# Design review of a nanobody against a plasmid stabilization system protein

The target is a bacterial plasmid stabilization system protein.

Target sequence: MEYSIAKEASQDLDEILDYFLVRNINAGSRFIREFNKKCQNIAQFPNIGRSYPKFDPRLRGIRLDSYIIFYRVFEDSIVIVRVVSGYRDLSSIFADVDDE

Starting nanobody (VHH), numbered sequentially along the chain: QVQLQESGGGLVQPGSSLRLSCAASGFVFDFYAMHWVRQAPGKGPEWVSIINVVGDITNYATSVKGRFSISRDNPSKTLYLQMNSLRPEDSAVYYCARGDKFDFDGSGSLDDVDYRGQGTQVTVSS

Predicted structure:
């Protein structure tokens, strides 16, 4: 199964990795490799992550360090939708606009 | 400062193979997708191929798919293009080009290129 990265997830990754680019290149390189491994595992085993049906019935999440990789599972594809700190308020991340 | 230096071009006969190399410096190579772009005389630039940050996802222009293979070696900061079954229409200057930061799924395009090297000439003629 193939995966893609949504614009919002790309922006999340930019924020995470721009810090590493300036301060700790080795940690950034490690995060890149580990993130890639998680994406490949999600592509092989789409249901490996915890379900979050309260926000979206196709939404799942899997941990990477202190972050959660959120992804949406479709019939033939996966979309990485967000990469956020596990300490953040998930309601603010998955905005109320979708409840209309 | 970003530097990209291509090598490995030359004059070859149709059906031949060539391997292009690109040495990168002045940026954290591992953090960027990389592209090959080519430009034939009197034509605009043509996107050839992309490789993601770790090197496990690649995409190709339809005109080269099945004949060309992009690869990278992050420790040596080097990008490669293996060109097989070369045709006269492959004659161009080939540029190594830097793509988007943190491109994991290989979804970048020519619009994402921000730097390119001086290029290396590939000429395929009988």
């Amino acid at each position: 199964m193939e995966y893609s990265i949504a614009k919002e997830a790309s922006q999340d990754l930019d924020e995470i990795l721009d810090y590493f680019l300036v301060r700790n290149i080795n940690a950034g390189s490690r995060f890149i490799r580990e993130f890639n491994k998680k994406c490949q595992n999600i592509a092989q085993f789409p249901n490996i992550g915890r379900s979050y049906p309260k926000f979206d019935p196709r939404l799942r999440g899997i941990r990477l360090d202190s972050y959660i990789i959120f992804y949406r599972v479709f019939e033939d594809s996966i979309v990485i939708v967000r990469v956020v700190s596990g300490y953040r308020d998930l309601s603010s991340i998955f905005a109320d606009v979708d409840d209309e | 400062q970003v530097q990209l230096q291509e090598s490995g071009g030359g004059l070859v006969q149709p059906g031949s193979s060539l391997r292009l190399s690109c040495a990168a410096s002045g940026f954290v190579f591992d953090f960027y997708a990389m592209h090959w772009v080519r430009q034939a005389p009197g034509k605009g630039p043509e996107w050839v191929s992309i490789i993601n940050v770790v090197g496990d996802i690649t995409n190709y222009a339809t005109s080269v798919k099945g004949r060309f293979s992009i690869s990278r070696d992050n420790p040596s900061k080097t990008l490669y293009l293996q060109m097989n079954s070369l045709r006269p229409e492959d004659s161009a200057v080939y540029y190594c080009a830097r793509g988007d930061k943190f491109d994991f799924d290989g979804s970048g395009s020519l619009d994402d290129v921000d730097y390119r090297g001086q290029g290396t000439q590939v000429t395929v003629s009988s």

All structures and binding outcomes described here are computed predictions, not measurements.

1. The binder swaps F102Y and D105T, both in CDR3, rank far better than the starting design. F102 lies against target D14 and L17; Y102 keeps those contacts, reaches target S10, L13 and I32, and hydrogen bonds to D14. Binder T105 retains target Y3 but gives up the contacts D105 makes with target S4 and I5, including a hydrogen bond to the I5 backbone. Among other changes, binder D30 gains a hydrogen bond to target S29, and binder K101 a salt bridge to target D14. Tyrosine plausibly suits this mix of leucines and polar groups, though the credit cannot be divided between the swaps. This design becomes the template.

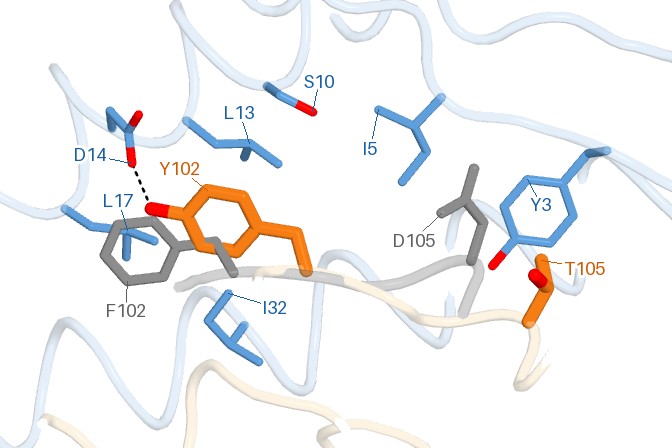
F102Y and D105T with target Y3, I5, S10, L13, D14, L17 and I32, showing old side chains in gray, new ones in orange and target residues in blue. Dashes in these pictures mark polar contacts in a single prediction; some don't hold up in repeat predictions, and the text doesn't count them.

2. D103N, in CDR3, gives a better predicted binder. Neither side chain stays in contact with the target, so the contacts do not explain the gain. Removing a negative charge may help a loop that lies near acidic target residues such as D14, or may alter the loop's preferred shape. N103 joins Y102 and T105 in the template.

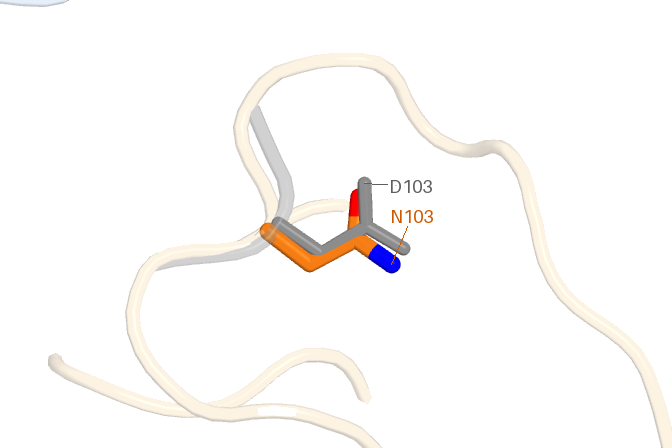
D103N, with no target residue near enough to be drawn.

3. With D56T in CDR2, the design ranks about the same as the template. Binder D56 hydrogen bonds to target N36 and Q40, while T56 bonds only to N36. The salt bridge from binder K101 to target D14 also goes, and some packing is gained, including binder V28 against target I25. A small polar side chain appears adequate here, even without the Q40 bond. The template keeps D56.

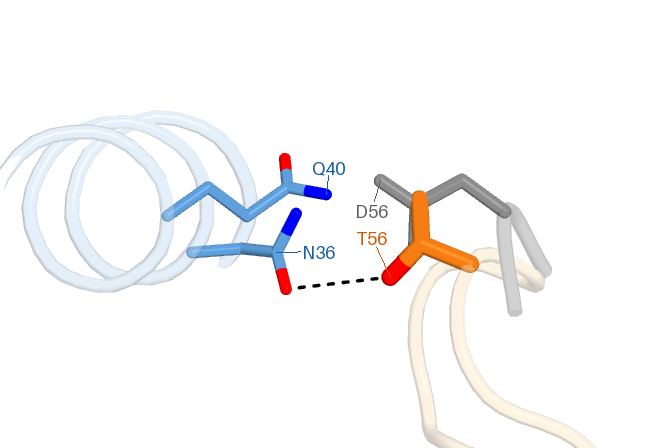
D56T beside target N36 and Q40.

4. Pairing V53L in CDR2 with Y102A in CDR3 makes a far poorer predicted binder. L53 settles against target I32, which V53 only grazes. A102 still touches target D14 and makes a backbone hydrogen bond with target S10, but loses target L13, L17 and the hydrogen bond to D14. Taking the ring off those leucines is a likely cost, although the larger residue at binder position 53 may contribute. Neither swap is kept.

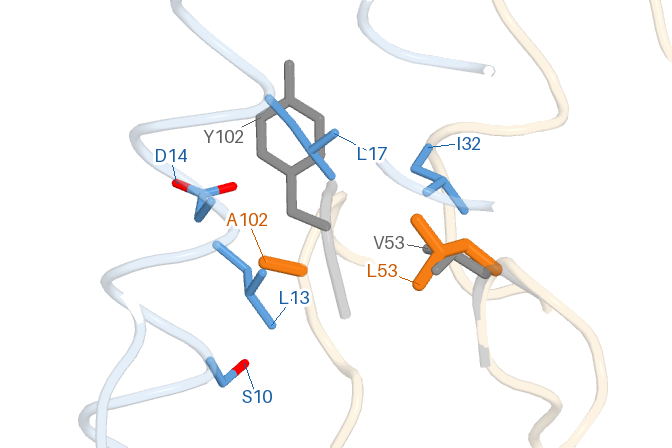
Y102A and V53L with target S10, L13, D14, L17 and I32, the old binder overlaid on the new pose.

5. D30S in CDR1, combined with D56T, ranks far worse. In the template, binder D30 hydrogen bonds to target S29, and binder D56 to target N36 and Q40. The variant cannot be placed reliably on the target, so its contacts are unknown. Since D56T alone makes little difference in step 3, suspicion falls on D30S or on the combination. The template retains both aspartates.

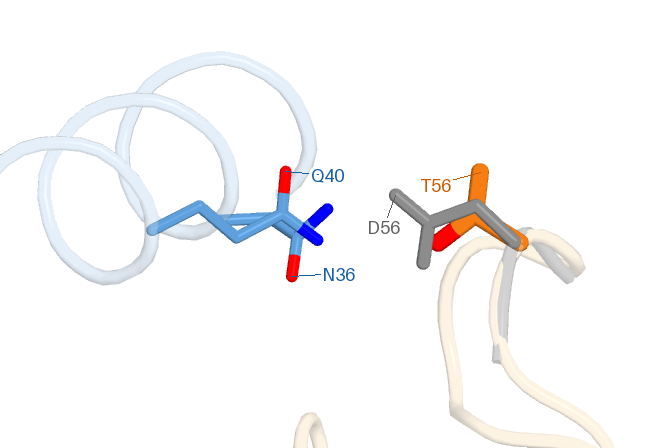
D56T near target N36 and Q40, the variant overlaid on the template's pose.

6. Y102K on its own is a far poorer predicted binder than the template. The lysine lies along target D14 and L17 and forms a salt bridge with target D18, but lacks the tyrosine's contacts with target S10 and L13. The binder also shifts, separating its V54 from target I32 and R33 and breaking the bond between its D56 and target N36. A complementary charge seems no substitute for a broad ring on this helix surface. Y102 stays.

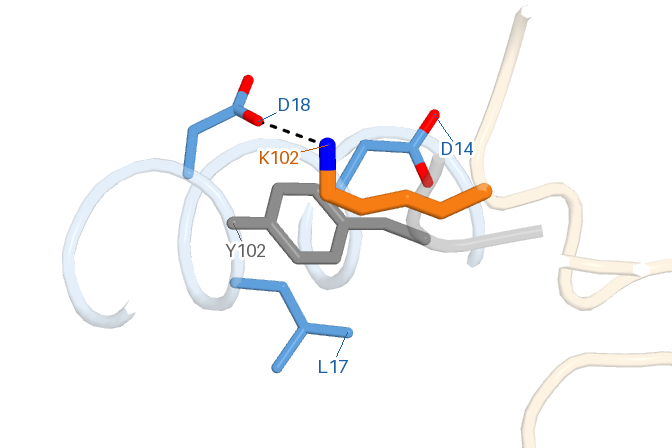
Y102K with target D14, L17 and D18, the old binder overlaid on the new pose.

7. The neighbouring CDR2 swaps N52S and V53M rank far worse. Binder N52 and V53 make only glancing contact with target N36 and I32, respectively, and the variant has no dependable modelled pose to compare. The original residues may support the shape of CDR2, or methionine may need more room than is available. The contacts do not settle the question, and the template is unchanged.

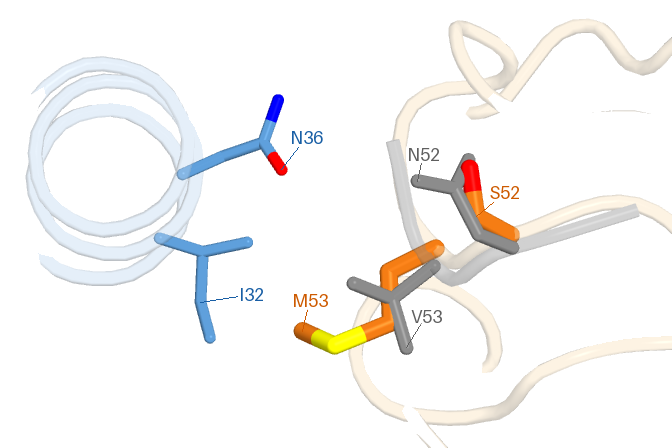
V53M and N52S near target I32 and N36, the variant overlaid on the template's pose.

8. F31L in CDR1 and G106N in CDR3 together yield a far poorer predicted binder. Binder F31 covers a hydrophobic patch formed by target L17, L21 and I32, whereas binder G106 has no lasting contact. Where the variant sits is uncertain. Leucine may cover the patch less fully, and asparagine may restrict a backbone shape that glycine allows, so either swap could be responsible. Both are dropped.

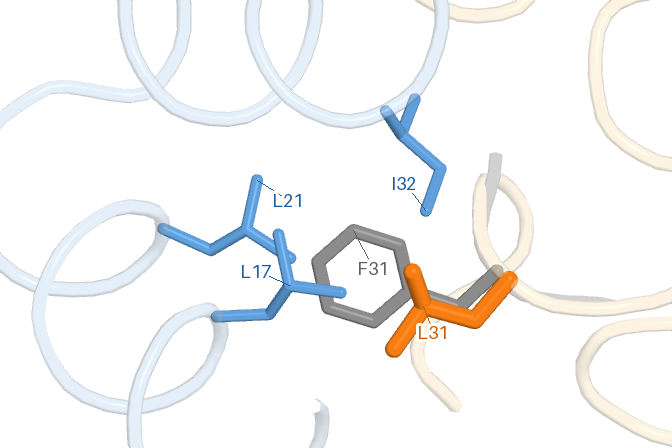
F31L with target L17, L21 and I32.

9. With D30L in CDR1 and T105I in CDR3, the design ranks far worse. L30 rests against target S29 and I32 in place of the aspartate's hydrogen bond to S29, and binder F31 loses its own contact with I32. I105 touches target Y3, as T105 does. Leucine may be competing with the neighbouring ring while sacrificing a polar bond, but its effect is not separated from that of T105I. The template stands.

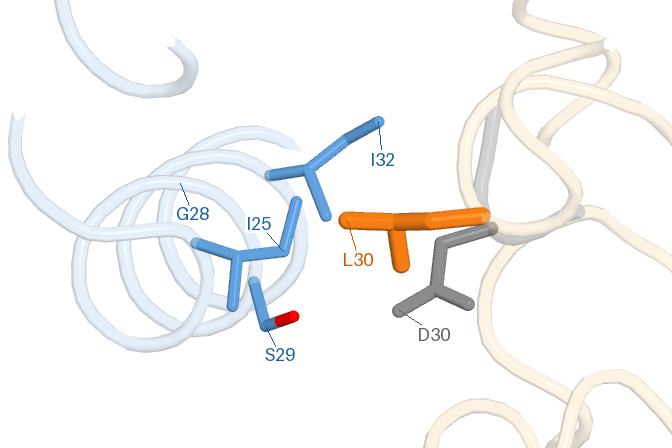
D30L with target I25, G28, S29 and I32.

10. D30E in CDR1 plus D56G in CDR2 produces a far poorer predicted binder. No trustworthy pose shows what becomes of the aspartates' hydrogen bonds to target S29, N36 and Q40. Glutamate preserves the charge but carries it farther from the backbone, while glycine has no side chain to bond with and can loosen a loop. Either could matter, and neither is carried forward.

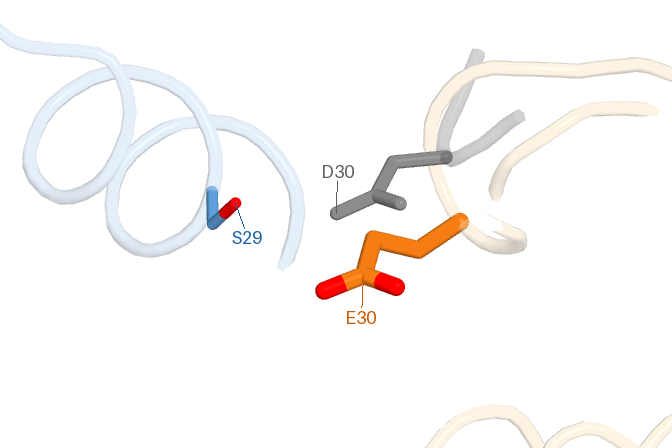
D30E beside target S29.

11. The single CDR2 swap V53W ranks far worse. V53 only brushes target I32, and the tryptophan variant cannot be positioned with confidence. A marginal contact need not mean spare room: the bulky indole may crowd the interface or distort the loop. That reading also fits the leucine and methionine variants, although each of those includes another swap. V53 remains in the template.

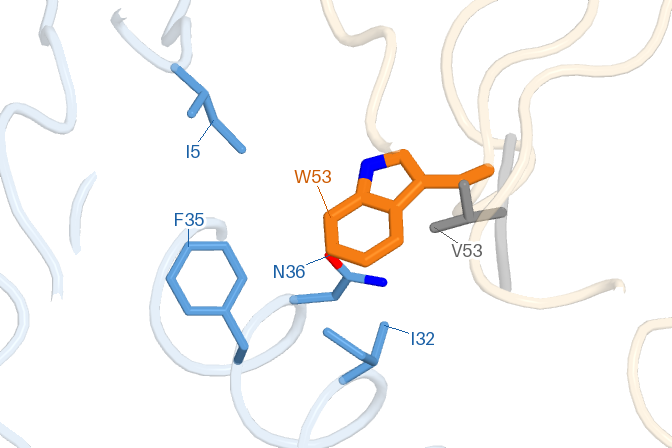
V53W with target I5, I32, F35 and N36.

12. Combining V54H in CDR2 with Y102S in CDR3 gives a far poorer predicted binder. V54 sits against target I32, R33 and N36; H54 loses R33 but adds a hydrogen bond to N36. S102 still hydrogen bonds to target D14, without the tyrosine's packing. The binder shifts, and its D30 and D56 lose their bonds to target S29, N36 and Q40, with D56 turning to target Y3. The new polar contacts apparently cannot offset these losses. Neither swap is kept.

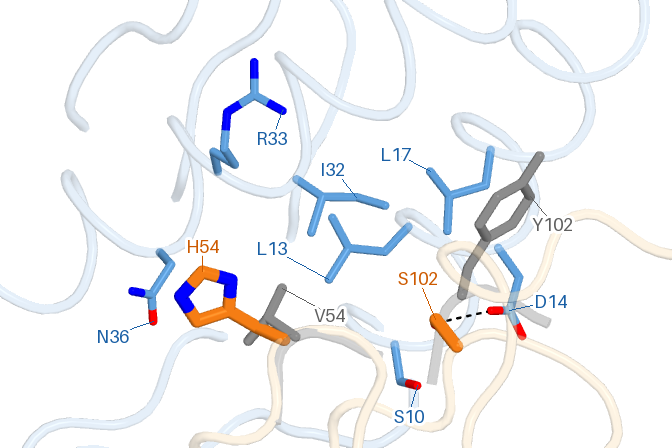
Y102S and V54H with target S10, L13, D14, L17, I32, R33 and N36, the old binder overlaid on the new pose.

13. V54M alone ranks far worse. Of the valine's partners, target I32, R33 and N36, methionine keeps only R33. Binder D30 also loses its hydrogen bond to target S29, and binder D56 its bonds to target N36 and Q40. A compact, branched side chain probably lets the binder sit close enough to this helix for the flanking polar groups to reach. The template keeps V54.

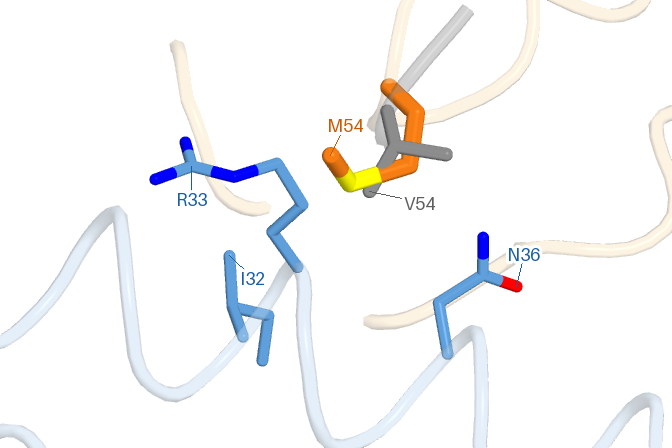
V54M with target I32, R33 and N36.

14. The CDR2 pair V54Q and D56R makes a far poorer predicted binder. The original residues cover the target helix from I32 to Q40, but the variant's placement is too uncertain to read contacts from. Both replacements are longer, and arginine reverses the charge near a helix that carries target R33. Crowding or repulsion is plausible, with neither swap singled out. The template does not change.

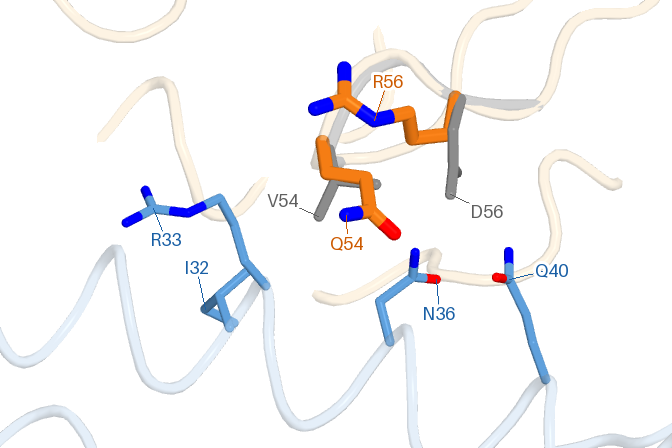
V54Q and D56R near target I32, R33, N36 and Q40, the variant overlaid on the template's pose.

15. F31R in CDR1 with Y102L in CDR3 ranks far worse. In the template, both rings touch target L17, with F31 extending to target L21 and I32, and Y102 to target S10, L13 and D14. The variant yields no reliable arrangement. Arginine would bring a charge to a hydrophobic patch, and leucine lacks the tyrosine's breadth and hydroxyl, so both may contribute. The aromatic residues stay.

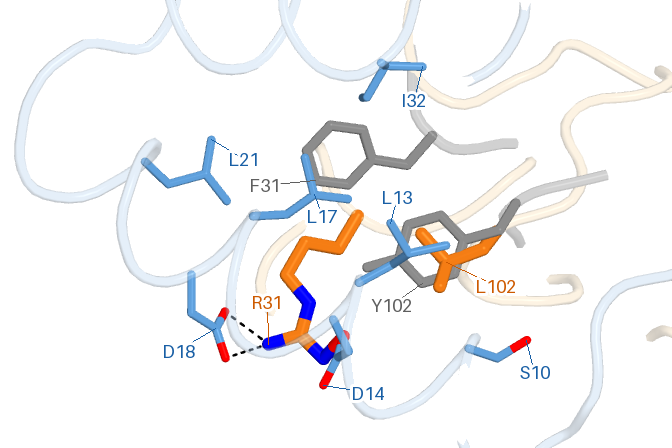
Y102L and F31R with target S10, L13, D14, L17, D18, L21 and I32.

16. Y102V, in CDR3, ranks worse than the template. Valine maintains contact with target L13 and L17 but loses target S10 and D14, including the hydrogen bond. Binder V54 also parts from target R33. The setback is smaller than with Y102K, which suggests that hydrophobic cover of the leucines supplies part of the tyrosine's value, with its reach and polar tip adding more. Y102 is retained.

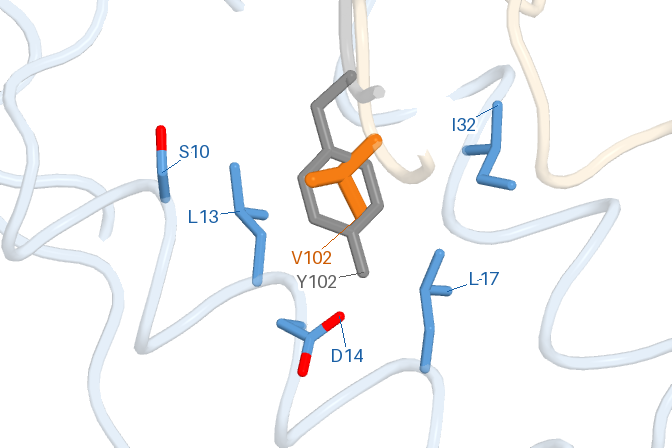
Y102V with target S10, L13, D14, L17 and I32.

17. With D56H in CDR2, the nanobody is a far poorer predicted binder. D56 hydrogen bonds to target N36 and Q40, while the histidine variant has no pose firm enough to interpret. Loss of charge alone is an unlikely cause, because threonine is tolerated in step 3. The ring's size or bonding geometry more probably fits poorly beside these amides. The swap is dropped.

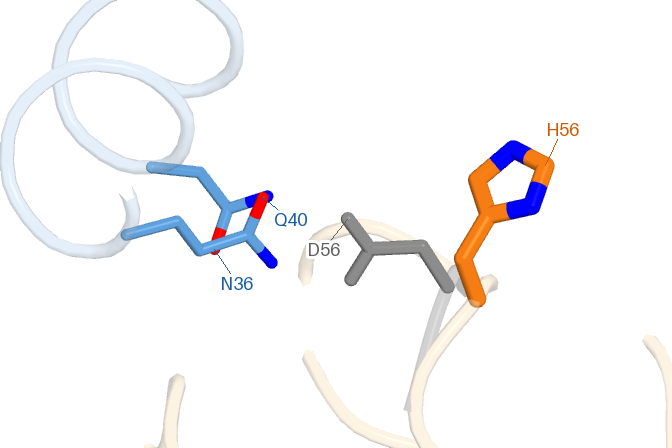
D56H near target N36 and Q40, the variant overlaid on the template's pose.

The best design overall is the template from step 2, which carries F102Y, D103N and D105T and ranks far better than the starting nanobody.

Final sequence: QVQLQESGGGLVQPGSSLRLSCAASGFVFDFYAMHWVRQAPGKGPEWVSIINVVGDITNYATSVKGRFSISRDNPSKTLYLQMNSLRPEDSAVYYCARGDKYNFTGSGSLDDVDYRGQGTQVTVSS

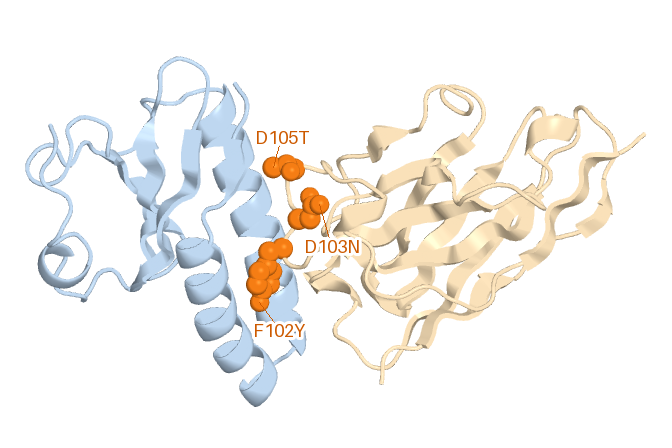
The whole final complex, with the target in pale blue, the binder in pale orange and the side chains that differ from the start as orange spheres.

Against this target, the predictions favor aromatic side chains on the hydrophobic helix faces, flanked by short polar ones. The clearest preference is for tyrosine at binder position 102, where it covers target L13 and L17 and hydrogen bonds to target D14. Binder F31 spans target L17, L21 and I32, although it is only ever replaced alongside another swap. Binder F104 lies against target I5, I32, F35 and N36; it is never varied, so its importance is inferred from the modelled structure alone. The same holds for binder V28 against target L21, and for binder K101 paired with target D14.

In CDR2, the predictions favor compact residues: valine at binder positions 53 and 54, and aspartate or threonine at 56 to hydrogen bond with target N36. In CDR1, aspartate remains the best-supported choice at 30, opposite target S29, though all its alternatives come in paired swaps. In CDR3, asparagine ranks better than aspartate at 103 despite making no steady contact, while T105, against target Y3, has support only together with Y102.

The predictions argue against extra bulk at binder positions 53, 54 and 56, and against trading the ring at 102 for a small or charged side chain. A new salt bridge or hydrogen bond does not improve predicted binding in these steps when it comes at the expense of that ring's packing.